Target, a fibronectin type III domain-containing protein from Streptomyces: MAAAASVTVAGCGEEPRICTLIGADSQVSVVWDVPQFPTGALYRLCVDQVCRDATGVAQDAPFGTFHVLLPEATGEQRVTVRFRVTDPADGRPVYDRSAQVTLRKSTPNGERCGPTVWQAGLRADPELGLVDAR

Starting nanobody (VHH), numbered sequentially along the chain: ELQLVESGGGLVQAGGSLTVSCAASGFTFSDYPMHWSRQAPGKERELVATIYRSGSTFYADTVKGRFTISRDNAKNTLYLQMNSLKPEDTAMYYCARPDFDNFFITYWGQGTQVTVSG

Folding the sequences together gives this model.
Amino acid sequence: MAAAASVTVAGCGEEPRICTLIGADSQVSVVWDVPQFPTGALYRLCVDQVCRDATGVAQDAPFGTFHVLLPEATGEQRVTVRFRVTDPADGRPVYDRSAQVTLRKSTPNGERCGPTVWQAGLRADPELGLVDAR
Amino acid sequence: ELQLVESGGGLVQAGGSLTVSCAASGFTFSDYPMHWSRQAPGKERELVATIYRSGSTFYADTVKGRFTISRDNAKNTLYLQMNSLKPEDTAMYYCARPDFDNFFITYWGQGTQVTVSG
Repeated sequence: MAAAASVTVAGCGEEPRICTLIGADSQVSVVWDVPQFPTGALYRLCVDQVCRDATGVAQDAPFGTFHVLLPEATGEQRVTVRFRVTDPADGRPVYDRSAQVTLRKSTPNGERCGPTVWQAGLRADPELGLVDAR
Repeated sequence: ELQLVESGGGLVQAGGSLTVSCAASGFTFSDYPMHWSRQAPGKERELVATIYRSGSTFYADTVKGRFTISRDNAKNTLYLQMNSLKPEDTAMYYCARPDFDNFFITYWGQGTQVTVSG
């Protein structure tokens, strides 16, 4: 039976701090309602110069999702996000949109516990383009 | 506060079976989709399976037909039943909760190690 794991760090004259051990990544994610893109499509997501490509992203749930990890993110940065989806049949983009977003702080174990990560989420709207997914 | 605690990992022979579990707390478990991810040494963490609020499921191609994700909302517990295990299934398995708004941010626990020999 697993209990919550805690690490206690005692300082001189201070109460010990107990932290949960939840992990998280700095990243930008894009989500979209299914169906929107062709089966077997090529996906490319770039955050500034950091890009990820994939084919055949599964879209059989209510949403499709794709993300790029940003291990070098250091703060509340404004970044340019470009999301491109290419039809495998003719090599033409069926979606190619960009937006600027600001990465937001997340501290899943609390402000005084690690990790601190920087994240953004966007919805790939077929008419409006990339919009804040909040 | 959010907690995700995986358990049930271990050493298993190729062709064998194993179930891993995740005890969740600090949020309304039944309101969230949940998933399992895994990370093999030297590789990036990859999605294995997802279970949605509706009970609908999604599986990575590499595990379809062999793995089954399930949840018990009364016990705040997520499960992964792994059958027909292969050496390439060797990895640290993580219980993960997507962010409330459509899966674009993910939080995960400490993980439980599964090692498949043979």

All structures and binding outcomes here are computed predictions, and none has been measured.

## Trial 1: Y52 and T106

The complex with Y52→H + T106→V is predicted to be looser than with the starting design, which is the first reference. Binder Y52, in CDR2, rests on target A61, while T106, in CDR3, only grazes target G23, A24 and D25. The variant cannot be placed reliably, and neither substitution can be blamed alone.

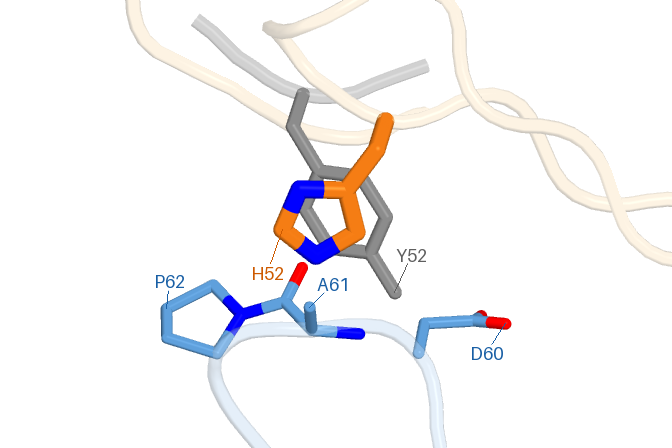
Y52→H near target D60, A61 and P62, with the old side chain gray, the new one orange and target residues blue. Throughout, dashed lines are the polar contacts of just the one model drawn; the text counts only contacts that most of the models share.

## Trial 2: Y107

With Y107→L, predicted association is disfavored relative to the reference. This CDR3 tyrosine lies against target I22, A24 and P108 and hydrogen-bonds to target S106. Leucine's contacts are uncertain, but it has neither ring nor hydroxyl, suggesting that hydrophobicity alone is not enough.

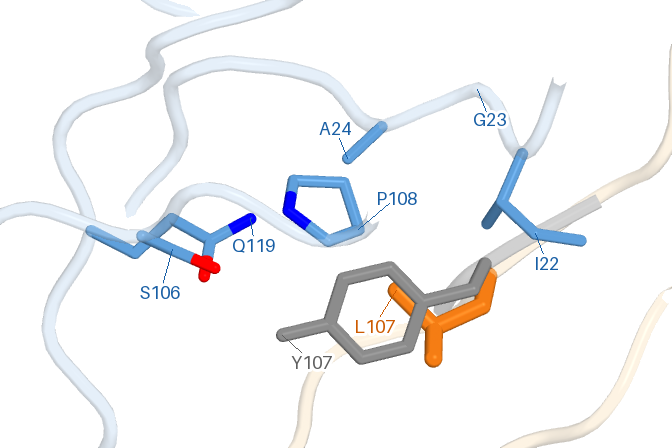
Y107→L with target I22, A24, S106 and P108.

## Trial 3: T106 and Y107

Following T106→R + Y107→F, modelled binding is reduced. Phenylalanine keeps the ring but cannot hydrogen-bond to target S106, and arginine adds bulk and charge where threonine only brushes the target. Either could be responsible, and there is no dependable bound structure to decide between them.

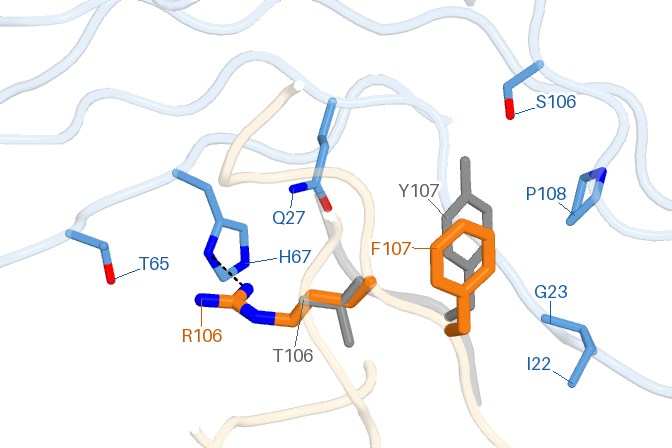
T106→R + Y107→F with target I22, Q27, T65, H67, S106 and P108.

## Trial 4: Y52 and I105

The affinity of Y52→F + I105→N is estimated to be lower than the reference's. Binder residue 52 loses its hydroxyl, and a polar amide replaces the CDR3 isoleucine that leans on target Q119. The new contacts are unresolved, and the two effects cannot be separated.

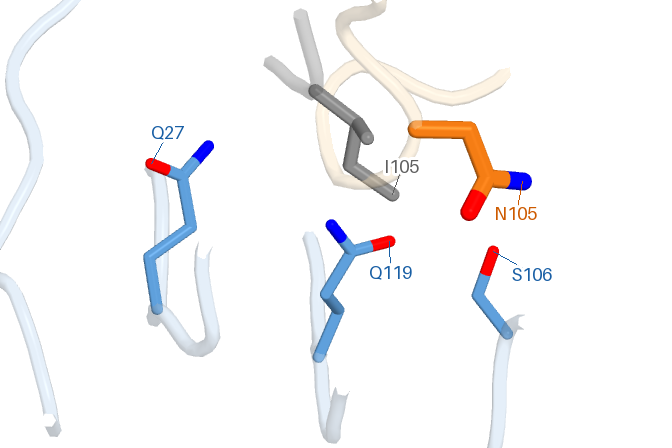
I105→N with target Q27, S106 and Q119.

## Trial 5: Y107

Y107→R gives a binder that is expected to be looser than the reference. Its placement is uncertain, but a flexible, charged side chain is plausibly a poor replacement for a flat ring on the nonpolar patch of target I22, A24 and P108.

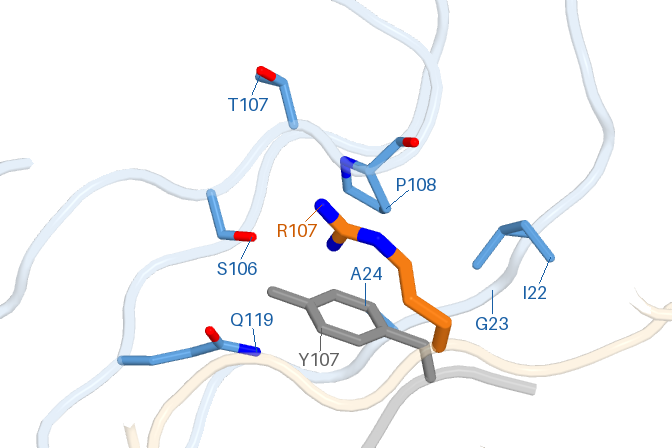
Y107→R laid onto the earlier design's pose, with target I22, A24, S106 and P108.

## Trial 6: I105 and Y107

The modelled complex bearing I105→L + Y107→V is likely looser than the reference complex. Leucine reshapes the side chain next to target Q119, while valine is probably too short to cover tyrosine's patch and cannot hydrogen-bond to target S106. No trustworthy pose emerges, and leucine's own effect is unknown.

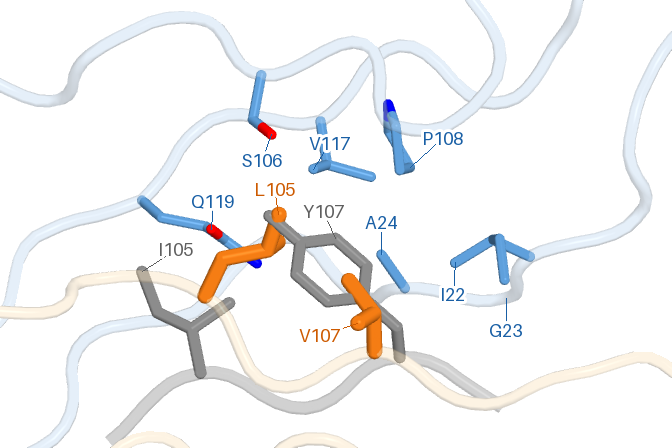
I105→L + Y107→V with target I22, A24, S106, P108 and Q119.

## Trial 7: Y107

For Y107→H, computed association is less favorable than for the reference. Histidine is aromatic and can hydrogen-bond, but it is smaller and more polar than tyrosine. It may be unable to both cover target I22, A24 and P108 and reach target S106, though its contacts remain undetermined.

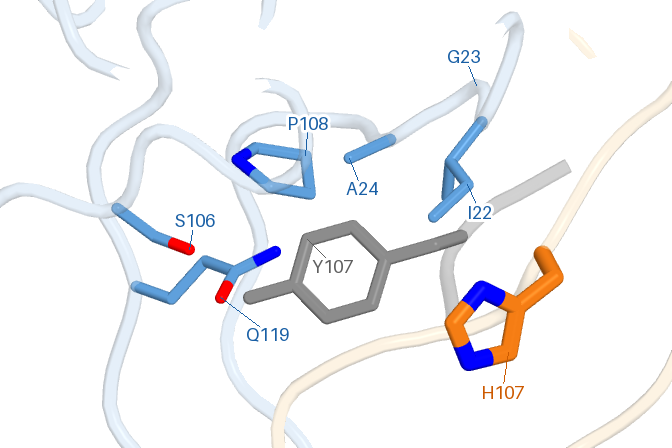
Y107→H with target I22, A24, S106 and P108.

## Trial 8: S54

Following S54→G, predicted binding is enhanced, and this variant becomes the reference. Neither serine nor glycine at this CDR2 position touches the target consistently, so contacts do not explain the gain. Glycine's greater backbone freedom may help the loop settle.

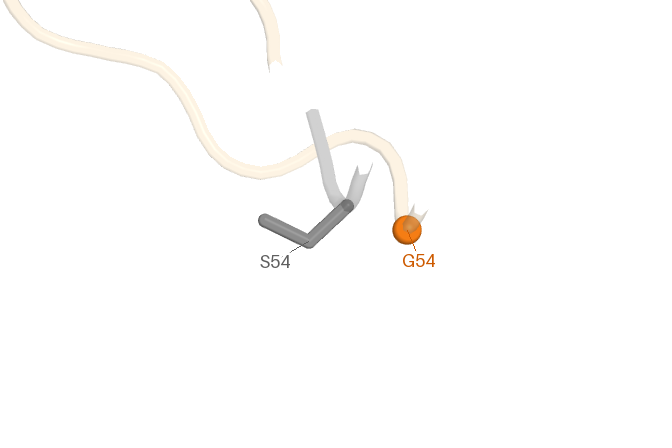
S54→G, with no target residue close enough to be drawn.

## Trial 9: F58

The estimated affinity of F58→Y is close to that of the reference, which is retained. In CDR2, phenylalanine sits against target A58 and D60, and tyrosine keeps only the A58 contact. Elsewhere, binder N102 gains a contact with target R134. The added hydroxyl seems tolerated, without a net benefit.

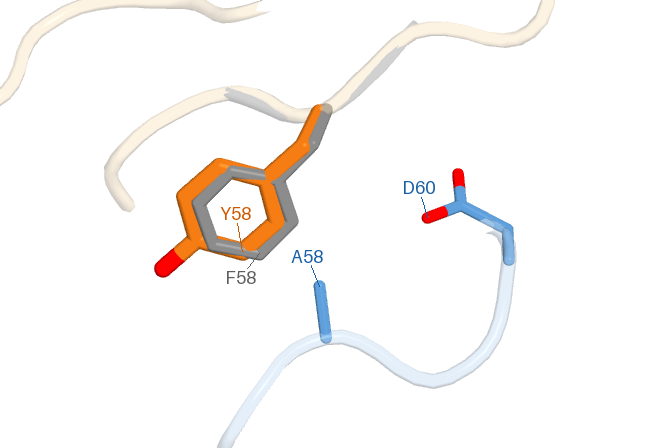
F58→Y with target A58 and D60, the old binder laid onto the new pose.

## Trial 10: F58

F58→I is predicted to give a looser binder than the reference. Isoleucine touches target A61 in place of A58 and D60, and binder Y52 picks up target F63. These new contacts apparently do not make up for the broad face of an aromatic ring.

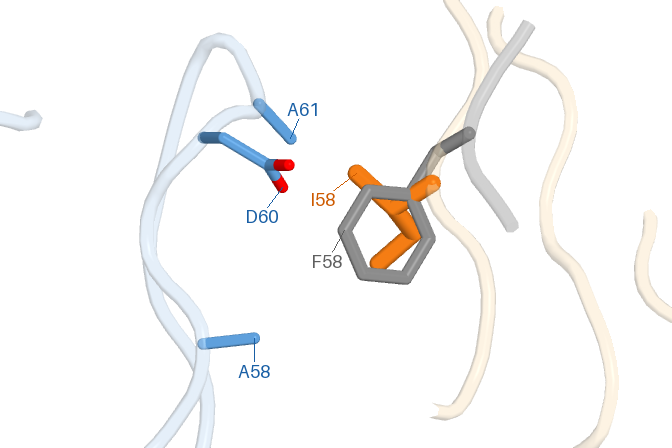
F58→I with target A58, D60 and A61.

## Trial 11: I105

With I105→M, the complex is expected to be looser than with the reference. Isoleucine contacts target Q119, whereas the methionine variant has no well-defined placement. Both are hydrophobic, so methionine's greater length or flexibility may be the difficulty.

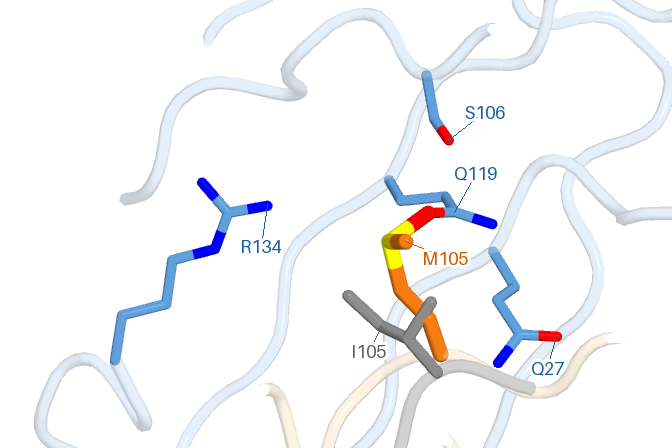
I105→M with target Q27, S106, Q119 and R134.

## Trial 12: I105

For I105→G, predicted association is on par with the reference, which stays unchanged. Glycine only skims target Q27 and Q119. Binder F104 also loses its backbone hydrogen bonds to target Q27 and S29 and its packing against S29. Either these contacts and isoleucine's bulk contribute little, or a freer loop compensates for them.

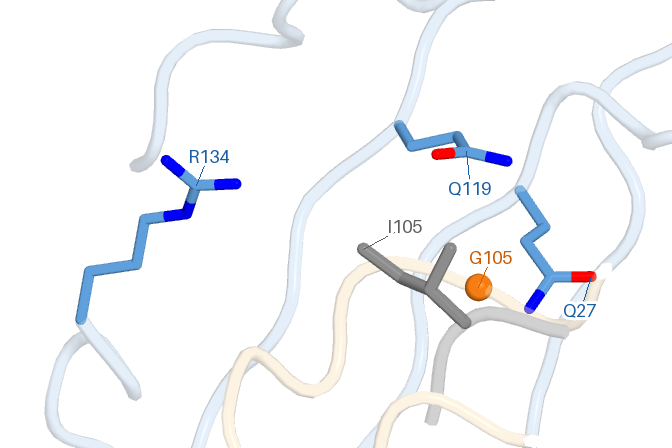
I105→G with target Q27, Q119 and R134.

## Trial 13: F58

Following F58→Q, computed binding is reduced. A flexible polar amide replaces the ring resting on target A58 and D60, and its own contacts cannot be established. Together with the tyrosine and isoleucine results, this suggests a preference for an aromatic side chain.

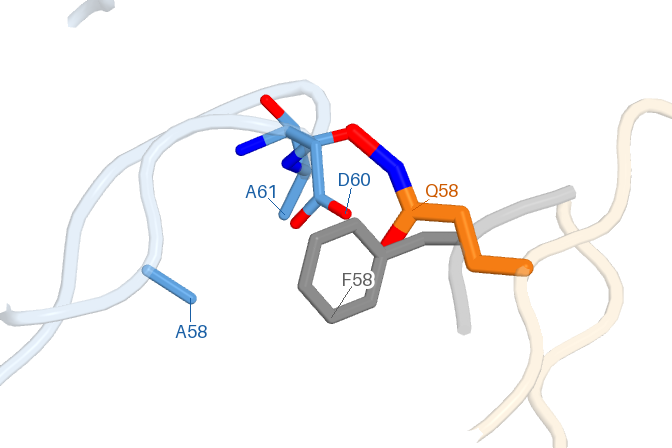
F58→Q with target A58, D60 and A61.

## Trial 14: Y52 and D101

The affinity of Y52→W + D101→V is estimated to be far lower than the reference's. In the reference, binder Y52 lies on target P62, and D101, in CDR3, has no persistent target contact. Tryptophan might crowd the target loop, or valine might disturb CDR3's shape. With both changed and no reliable pose, the cause remains open.

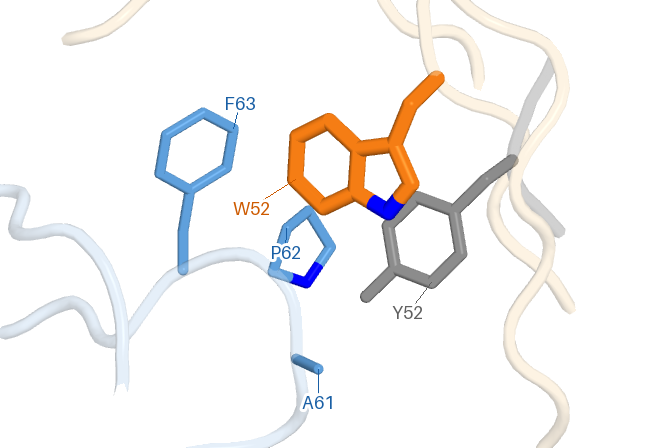
Y52→W with target A61, P62 and F63.

## Trial 15: N102 and I105

N102→G + I105→P is predicted to give a tighter binder than the reference, and both substitutions are carried forward. Binder N102 lightly touches target V31 and A133, and I105 meets target Q119, but neither replacement holds a steady contact. Binder F104 also loses its backbone hydrogen bonds to target Q27 and S29 and its contact with target A120.

These losses do not explain the gain. A flexible glycine and a constrained proline may favor a better-fitting CDR3 conformation, but neither can be credited separately.

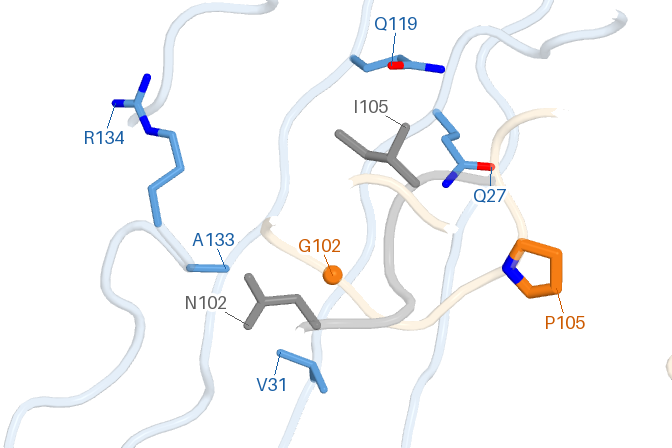
N102→G + I105→P with target Q27, V31, Q119, A133 and R134.

## Trial 16: F103

The complex with F103→G is predicted to be tighter than with the reference, and the substitution is kept. Phenylalanine lies against target V31 and F63, while glycine just brushes target V31 and T65. Binder F100 now reaches target V31, and binder F104 gains a backbone hydrogen bond to target T65. Removing the ring plausibly lets the neighboring CDR3 residues seat better.

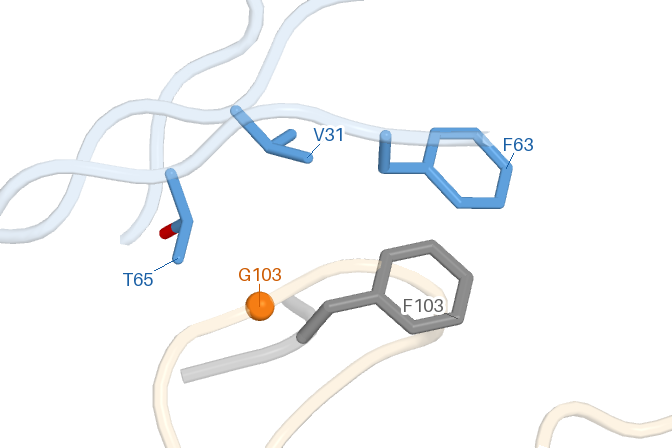
F103→G with target V31, F63 and T65.

## Final design

The best design carries S54→G + N102→G + F103→G + I105→P. It is predicted to bind far better than the start, with moderate confidence in the modelled interface.

Final sequence: ELQLVESGGGLVQAGGSLTVSCAASGFTFSDYPMHWSRQAPGKERELVATIYRGGSTFYADTVKGRFTISRDNAKNTLYLQMNSLKPEDTAMYYCARPDFDGGFPTYWGQGTQVTVSG

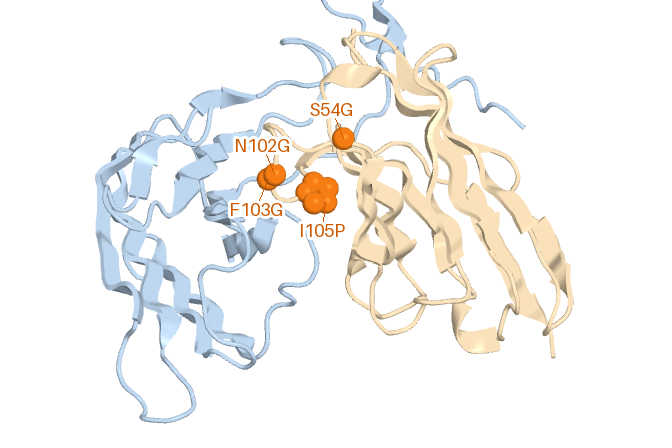
The whole final complex, with the target pale blue, the binder pale orange and side chains that differ from the start as orange spheres.

## What the predictions favor

The clearest preference is for tyrosine at binder 107. In the final model its ring covers target I22, A24 and P108, and it hydrogen-bonds to target S106 and Q119. Framework residues engage the same target loop: binder residues 1–4 and Q110 contact target T20–I22, binder W108 lies along target G23–D25 with a backbone hydrogen bond to G23, and binder R45 forms a salt bridge with target D25. These framework contacts appear in both the starting and final designs, but their importance is untested.

At the target's A58–F63 stretch, the predictions favor an aromatic residue, phenylalanine or tyrosine, at binder 58. Binder Y52 covers target A61, P62 and F63, and binder K64 forms a salt bridge with target D60. Keeping Y52 is the cautious choice, although its replacements all come paired with another substitution.

In the loops, the predictions favor glycine at binder 54 and 103, and G102 together with P105, probably for the backbone shapes they allow. Other CDR3 residues then supply the packing: F100 on target V31, G121 and A133, D101 on target F63, F104 on target T65 and H67, and T106 on target Q27.

The predictions argue against leucine, arginine or histidine at binder 107, isoleucine or glutamine at 58, methionine at 105, and especially the combination Y52→W + D101→V.